User: The target is a Streptomyces methyltransferase, possibly just one domain of it: MEVLSRMSSDTCPHGRAGVTRTGTDPDEARLAALTGEIHRVVRPGAPFVLADLNPEATGARFSTLRYGEPGAVYADGDTVPTTLRRLSGTTVTTACHYRSLPRYQDLLTGAGFPAPDLDLPLAPPQGDGASQPAETRLAPYMILSARGRSDRRTP

The starting nanobody, numbered sequentially rather than by an antibody scheme, is: QVQLVESGGGLVQTGDSLRLSCAASGRTIRYYSMGWFRQAPGKERELVAAISSDGGITYYADFAKGRFTISRDNAKNMLYLRMSSLKPEDTAVYYCAAYLGFRLYLEEEYYAYWGQGTQVTVSS

Here is the predicted structure of the unmutated complex.
Amino acid sequence: MEVLSRMSSDTCPHGRAGVTRTGTDPDEARLAALTGEIHRVVRPGAPFVLADLNPEATGARFSTLRYGEPGAVYADGDTVPTTLRRLSGTTVTTACHYRSLPRYQDLLTGAGFPAPDLDLPLAPPQGDGASQPAETRLAPYMILSARGRSDRRTP
Amino acid sequence: QVQLVESGGGLVQTGDSLRLSCAASGRTIRYYSMGWFRQAPGKERELVAAISSDGGITYYADFAKGRFTISRDNAKNMLYLRMSSLKPEDTAVYYCAAYLGFRLYLEEEYYAYWGQGTQVTVSS
């Protein structure tokens, strides 16, 4: 049995309802990253999956996403300017708080999950000989997964 | 679920060399940055050396520079610390530690996974 849940990210506050989540989810490539504000502990025994912006991809210019400024170095808690481009061509801009991978790890293990698996999906190459978008070399989004909280209770 | 087990500690004499190993299991360490820490009796645990997940960036504490070498073998899921020119003040329990991510952090608070430690004793 597998349960997908949305986790709210404390690092991407809602300036308005749905700004960081976009309510009407973009295409597949962007959906997982836009759910980075979802952070919820699921019921015992259920698999848990978190999809969020890749904190190690700050500064890169992706086809539909800019997460932070080129050359900037961010620490946990810093504000990171974030811009996405919807299929309609409209741009959504927000400010997110940076959370390093170790801090995501701490959130999951602190909730009782074992060490998460990390997946960094790359976009497939486009065209022959053409300049490739950054997402073919650097994942704009990450997927963290863990299975089941411990059944053992300690006081 | 990264489990870390150190080995290679022991009693040696001043000037000797020793190689510590850290075997990781449960997950491949490919996406994990790692480090060696040590704790001498009555002292706080301190960073000895750290290495990024792909091995491209390393850091050494001042006392380790020129004497110690950190390395990793991601295919074998191993982290190493080669120590040379050992001194009595290197006597400590040595810990292997890891956290998820490519960026190198030096602060102990970032390290989520720890081994049980291996004792290194350097006699005069």

Advisor: All structures and binding outcomes here are computed predictions, not experimental measurements.

User: The starting nanobody has no reliable placement on the target, so its Tyr31 (CDR1) and Ser53 (CDR2) have no known partners. Is it predicted to bind better with Tyr31Ile and Ser53His?

Advisor: Yes, far better, and this design becomes the parent for further replacements. Ile31 grazes target Pro116 and Leu118, while His53 makes no lasting contact. Such light contacts do little to explain the gain.

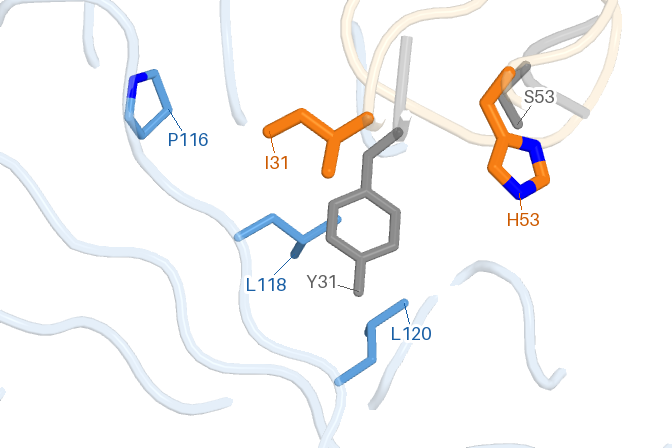
Tyr31Ile and Ser53His with target Pro116, Leu118 and Leu120; close-ups show old side chains in gray, new ones in orange and target residues in blue. These views use one predicted model apiece and draw its polar contacts as dashes; the discussion ignores those that don't recur across predictions.

User: In CDR3, Leu100 rests against target Gln105 and Leu118, its backbone hydrogen-bonding to that glutamine. Ala112 brushes target Gln105 and Asp106. How does predicted affinity change with Leu100Phe and Ala112Gly?

Advisor: It falls, and the placement becomes uncertain. A bulkier ring or a looser backbone could unsettle the loop, but the pair cannot be separated here.

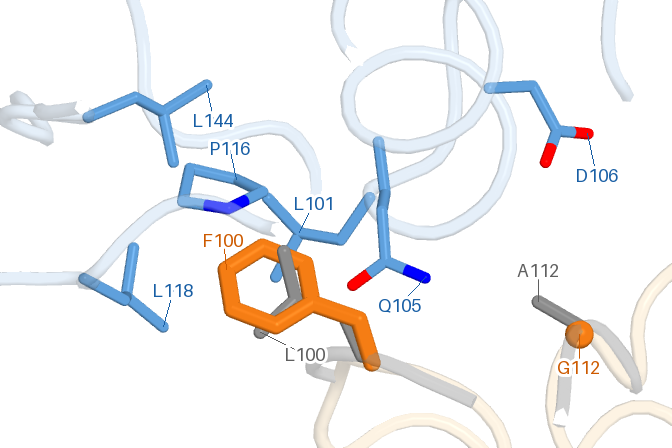
Leu100Phe and Ala112Gly with target Leu101, Gln105, Asp106 and Leu118.

User: The binder's Tyr105 and Tyr110, in CDR3, both lean on target Pro102. How does a design with Tyr105Ile and Tyr110His stack up against the parent?

Advisor: Far behind in predicted binding, with no dependable docking. Aromatic rings sit well against proline, so removing one and shrinking the other probably costs support.

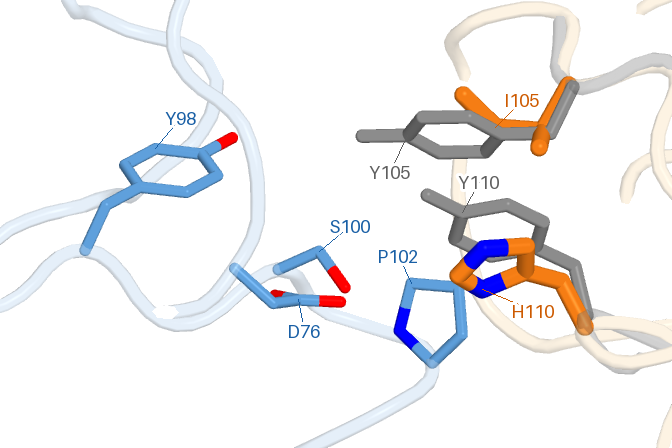
Tyr105Ile and Tyr110His, laid onto the parent's pose, with target Tyr98, Ser100 and Pro102.

User: Arg27 in CDR1 lies against target Ala115, hydrogen-bonds to its backbone and forms a salt bridge with target Asp117. The binder's Ile31 and Leu100 sit as described. Do Arg27Gln, Ile31Ser and Leu100Phe improve predicted binding?

Advisor: Yes, it goes up, and this is the new parent. The binder shifts. Gln27 stays against target Ala115 and hydrogen-bonds to the backbone of target Pro116. Ser31 touches target Leu118 and hydrogen-bonds to its backbone. Phe100 nestles among target Leu101, Gln105, Pro116, Leu118 and Leu144.

Elsewhere, binder Arg30 gains a salt bridge to target Asp117, and binder Tyr32 and Tyr113 hydrogen-bond to target Gln105. Binder Phe102 stops resting on target Glu56, and binder Arg103 loses hydrogen bonds to target Pro55 and Thr58.

The ring plausibly fills that largely hydrophobic patch better than leucine. Yet Leu100Phe also appeared in a losing design, so the credit belongs to the combination.

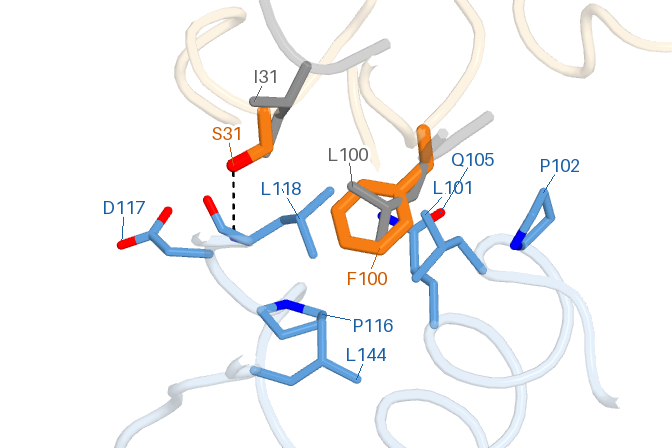
Leu100Phe and Ile31Ser with target Leu101, Gln105, Pro116, Leu118 and Leu144.

User: Arg30 in CDR1 now forms salt bridges with target Asp117 and Asp119, while Glu109 in CDR3 has no regular partner. Do Arg30Ser and Glu109Asp leave predicted binding unchanged?

Advisor: No, it goes down. Neither new residue holds a contact with the target. The likely cost is the positive charge that complemented those aspartates.

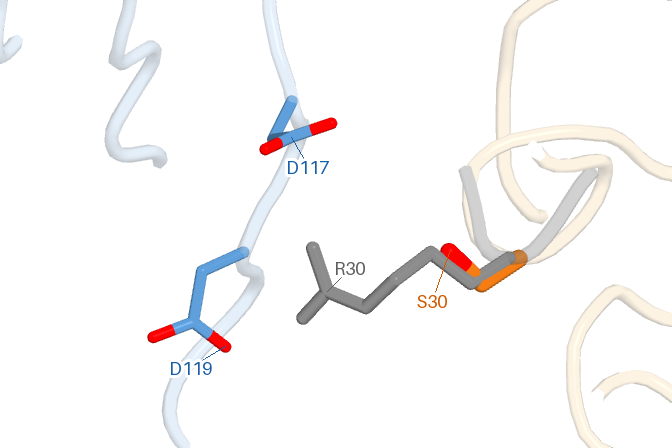
Arg30Ser with target Asp117 and Asp119.

User: Ile29 in CDR1 and Ile57 in CDR2 make no consistent target contact. Is the binder expected to do better with Ile29Leu and Ile57Ser?

Advisor: No, about the same, so the parent stays. The new residues also remain off the interface, which fits the outcome.

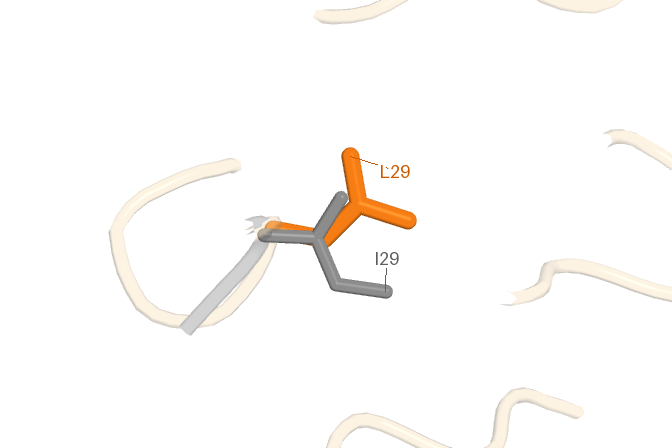
Ile29Leu, with no target residue close enough to draw.

User: Binder Ser31 hydrogen-bonds to the backbone of target Leu118. In CDR3, Tyr99 rests on target Pro102, and Gly101 skims target Glu56, Leu101 and Leu118. What happens to predicted affinity with Ser31Asp, Tyr99Val and Gly101Tyr?

Advisor: It falls sharply, and no trustworthy placement emerges. Aspartate may be repelled by target Asp117, valine offers the proline less surface, and tyrosine may not fit where glycine sat. Any could be responsible.

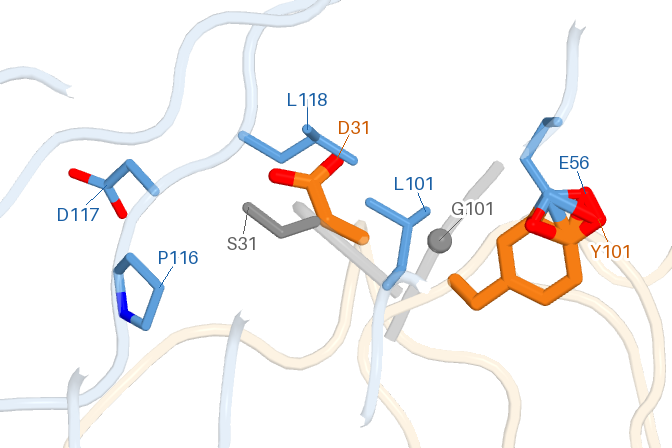
Gly101Tyr and Ser31Asp with target Glu56, Leu101, Asp117 and Leu118.

User: Binder Arg30 pairs with the target's aspartates, and binder Gly101 lies close to the surface. How do Arg30Gly and Gly101Tyr compare with the parent?

Advisor: Far behind in predicted binding, again without a settled pose. Glycine cannot form salt bridges, but the drop exceeds that of the Arg30Ser design, suggesting that crowding at binder position 101 adds to it.

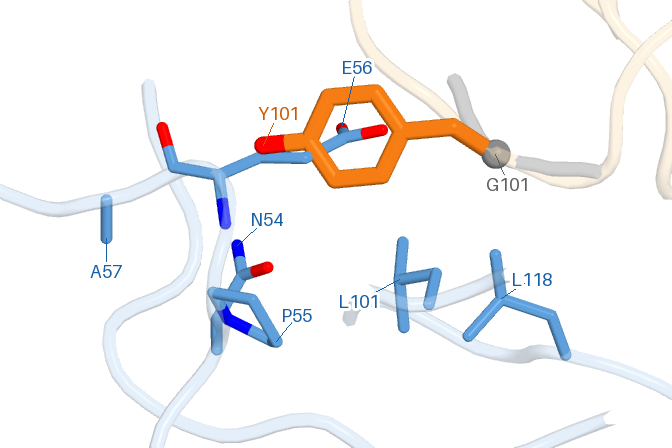
Gly101Tyr, laid onto the parent's pose, with target Pro55, Glu56, Leu101 and Leu118.

User: Take Arg30 again, along with Tyr99, the binder's ring on target Pro102. Do Arg30His and Tyr99Arg raise predicted binding?

Advisor: No, it is worse. His30 hydrogen-bonds to target Asp117, Arg99 still lies against target Pro102, and binder Phe100 now reaches that proline too. Mostly neutral histidine is probably a poor substitute for arginine's charge, though the lost tyrosine may also matter.

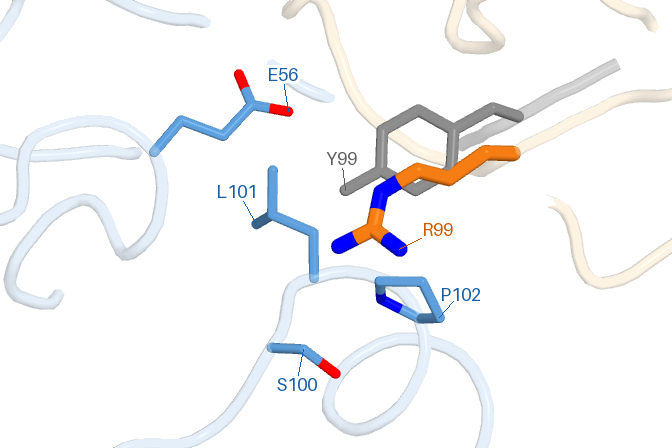
Tyr99Arg with target Glu56, Leu101 and Pro102.

User: Phe102 in CDR3 lies on target Leu118 and Leu120, and its backbone hydrogen-bonds to target Glu56. Binder Tyr99 still meets target Pro102. Is predicted binding unchanged by Tyr99Leu and Phe102Glu?

Advisor: No, it drops steeply. Leu99 keeps the proline contact. Glu102 retains the backbone bond and touches target Leu120, but leaves Leu118 and puts negative charge beside target Glu56. The binder also loses the Arg30 salt bridge to target Asp117 and the Ser31 hydrogen bond, and its Tyr113 merely rests against target Gln105. Charge repulsion and lost hydrophobic cover are the likely causes.

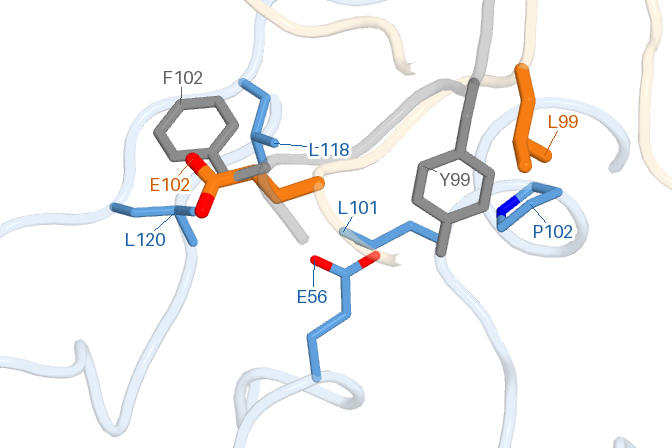
Phe102Glu and Tyr99Leu with target Glu56, Pro102, Leu118 and Leu120.

User: Neither Ile57 in CDR2 nor Ala112 in CDR3 keeps a target contact in this parent. Does the binder fare better in the predictions with Ile57Ser and Ala112Gly?

Advisor: Yes, better, and this becomes the parent. Neither new residue engages the target, so contacts do not explain it. Each replacement appeared earlier in a design that did not improve, which suggests a dependence on context.

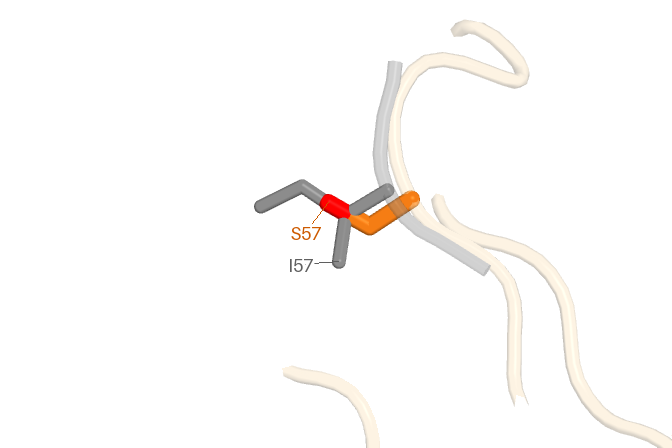
Ile57Ser, with no target residue close enough to draw.

User: Binder Phe102 covers target Leu118 and Leu120, and Tyr113 in CDR3 hydrogen-bonds to target Gln105. How does predicted affinity respond to Phe102Tyr and Tyr113His?

Advisor: It falls a long way, and the binder docks differently. Tyr102 moves to target Leu101, Pro102 and Gln105, while His113 touches and hydrogen-bonds to target Asp117. The added hydroxyl may suit the leucine patch poorly, or histidine may be too short to keep the glutamine bond.

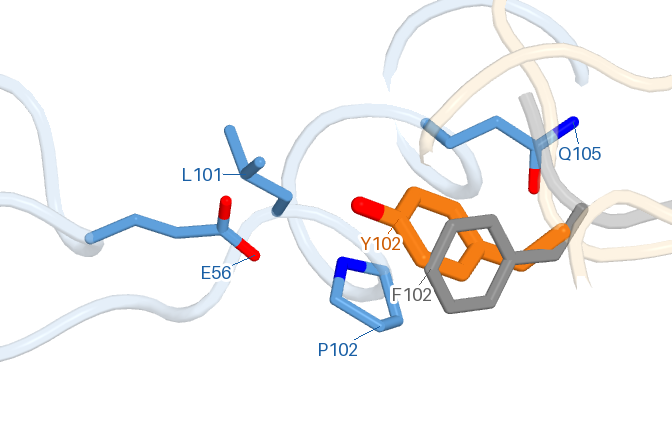
Phe102Tyr, with the parent laid onto the new pose, and target Glu56, Leu101, Pro102 and Gln105.

User: In the binder, Ser31 bonds to the target backbone, Phe100 fills the patch around target Leu101, Leu118 and Leu144, and Gly101 grazes the surface. Where does a design with Ser31Lys, Phe100Leu and Gly101Met stand against the parent?

Advisor: Far behind in predicted binding, with its placement unresolved. Leucine probably underfills the patch, while the long lysine and methionine may crowd positions that held small residues.

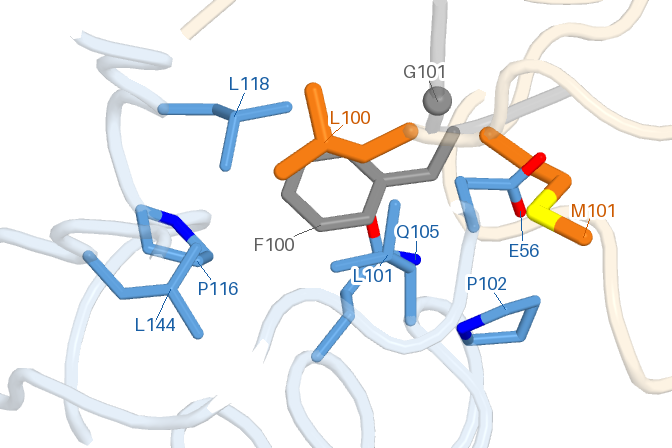
Phe100Leu and Gly101Met with target Glu56, Leu101, Leu118 and Leu144.

User: Consider binder Phe102 on the target's leucines again, and binder Tyr113 bonded to target Gln105. Do Phe102Gln and Tyr113Phe help predicted binding?

Advisor: No, it is much worse, and the docking is unreliable. Glutamine brings a polar group to a greasy surface, and phenylalanine lacks tyrosine's hydrogen-bonding hydroxyl. Both could contribute.

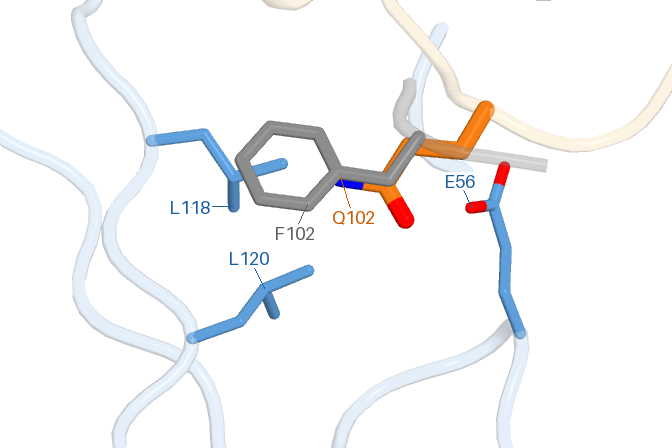
Phe102Gln with target Glu56, Leu118 and Leu120.

User: Binder Ser31 and Phe102 both meet target Leu118, and binder Tyr99 meets target Pro102. Does predicted binding stay unchanged with Ser31Glu, Tyr99Phe and Phe102Leu?

Advisor: No, it goes far down, leaving no convincing pose. Glutamate near target Asp117 may be repelled, and leucine offers less surface than phenylalanine. The effect of Tyr99Phe is hidden among these.

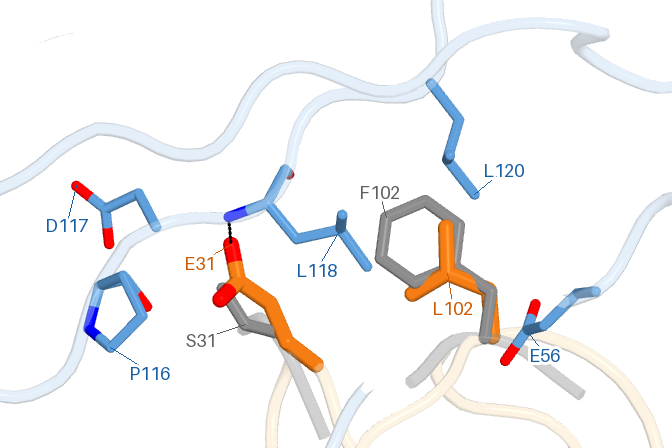
Phe102Leu and Ser31Glu with target Glu56, Asp117, Leu118 and Leu120.

User: Binder Phe100 and Phe102 cover the target's leucines. Arg103 in CDR3 lies against target Glu56, with hydrogen bonds involving each residue's backbone. Is binding predicted to improve with Phe100Tyr, Phe102Leu and Arg103Ser?

Advisor: No, it is far worse, with no clear placement. Plausibly, tyrosine buries a hydroxyl among hydrophobic residues, leucine covers less, and serine cannot match arginine's reach or charge.

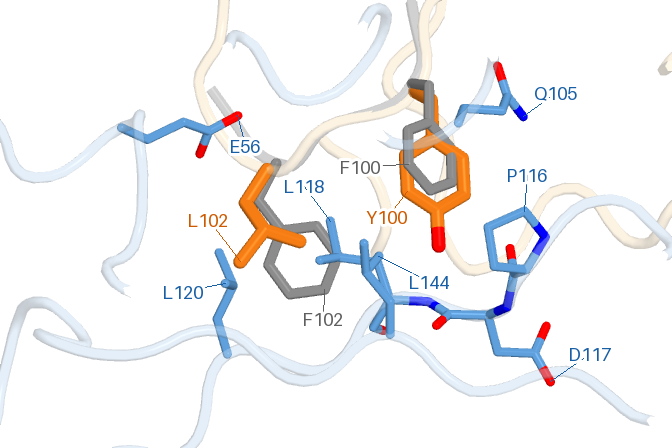
Phe100Tyr and Phe102Leu, laid onto the parent's pose, with target Gln105, Leu118, Leu120 and Leu144.

User: Which design is best overall?

Advisor: The parent carrying Arg27Gln, Tyr31Ser, Ser53His, Ile57Ser, Leu100Phe and Ala112Gly. It is predicted to bind far better than the start, with moderate confidence in its interface: QVQLVESGGGLVQTGDSLRLSCAASGQTIRSYSMGWFRQAPGKERELVAAISHDGGSTYYADFAKGRFTISRDNAKNMLYLRMSSLKPEDTAVYYCAAYFGFRLYLEEEYYGYWGQGTQVTVSS

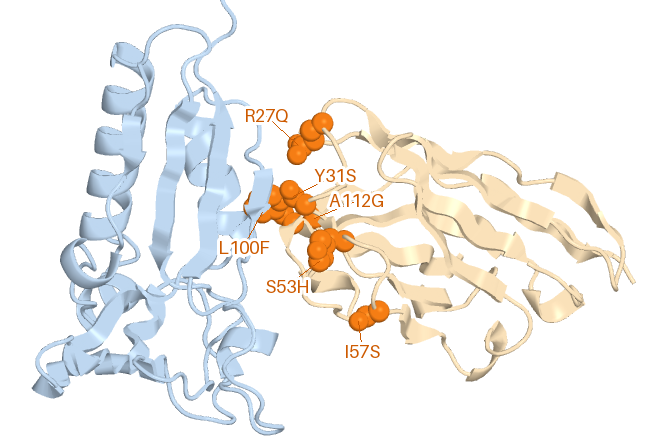
The whole final complex, with the target pale blue, the binder pale orange and side chains that differ from the start as orange spheres.

User: What does this target want from a binder?

Advisor: The predictions favor phenylalanines at binder positions 100 and 102, covering the hydrophobic surface around target Leu118. Between them they favor Gly101, and on either side Tyr99 against target Pro102 and Arg103 against target Glu56.

Around that core, they favor hydrogen bonds: binder Ser31 to the backbone of target Leu118, binder Tyr32 and Tyr113 to target Gln105, and framework Gln1 to target Thr109. Binder Gln27 rests on target Ala115. Keeping binder Arg30, Tyr105 and Tyr110 also looks favorable, although none is among the final model's steady contacts.

The predictions disfavor bulk at binder position 101, smaller or more polar residues at 100 and 102, charge at 31, and loss of the hydroxyl-bearing ring at 113. Every design combines replacements, so each of these preferences is an inference.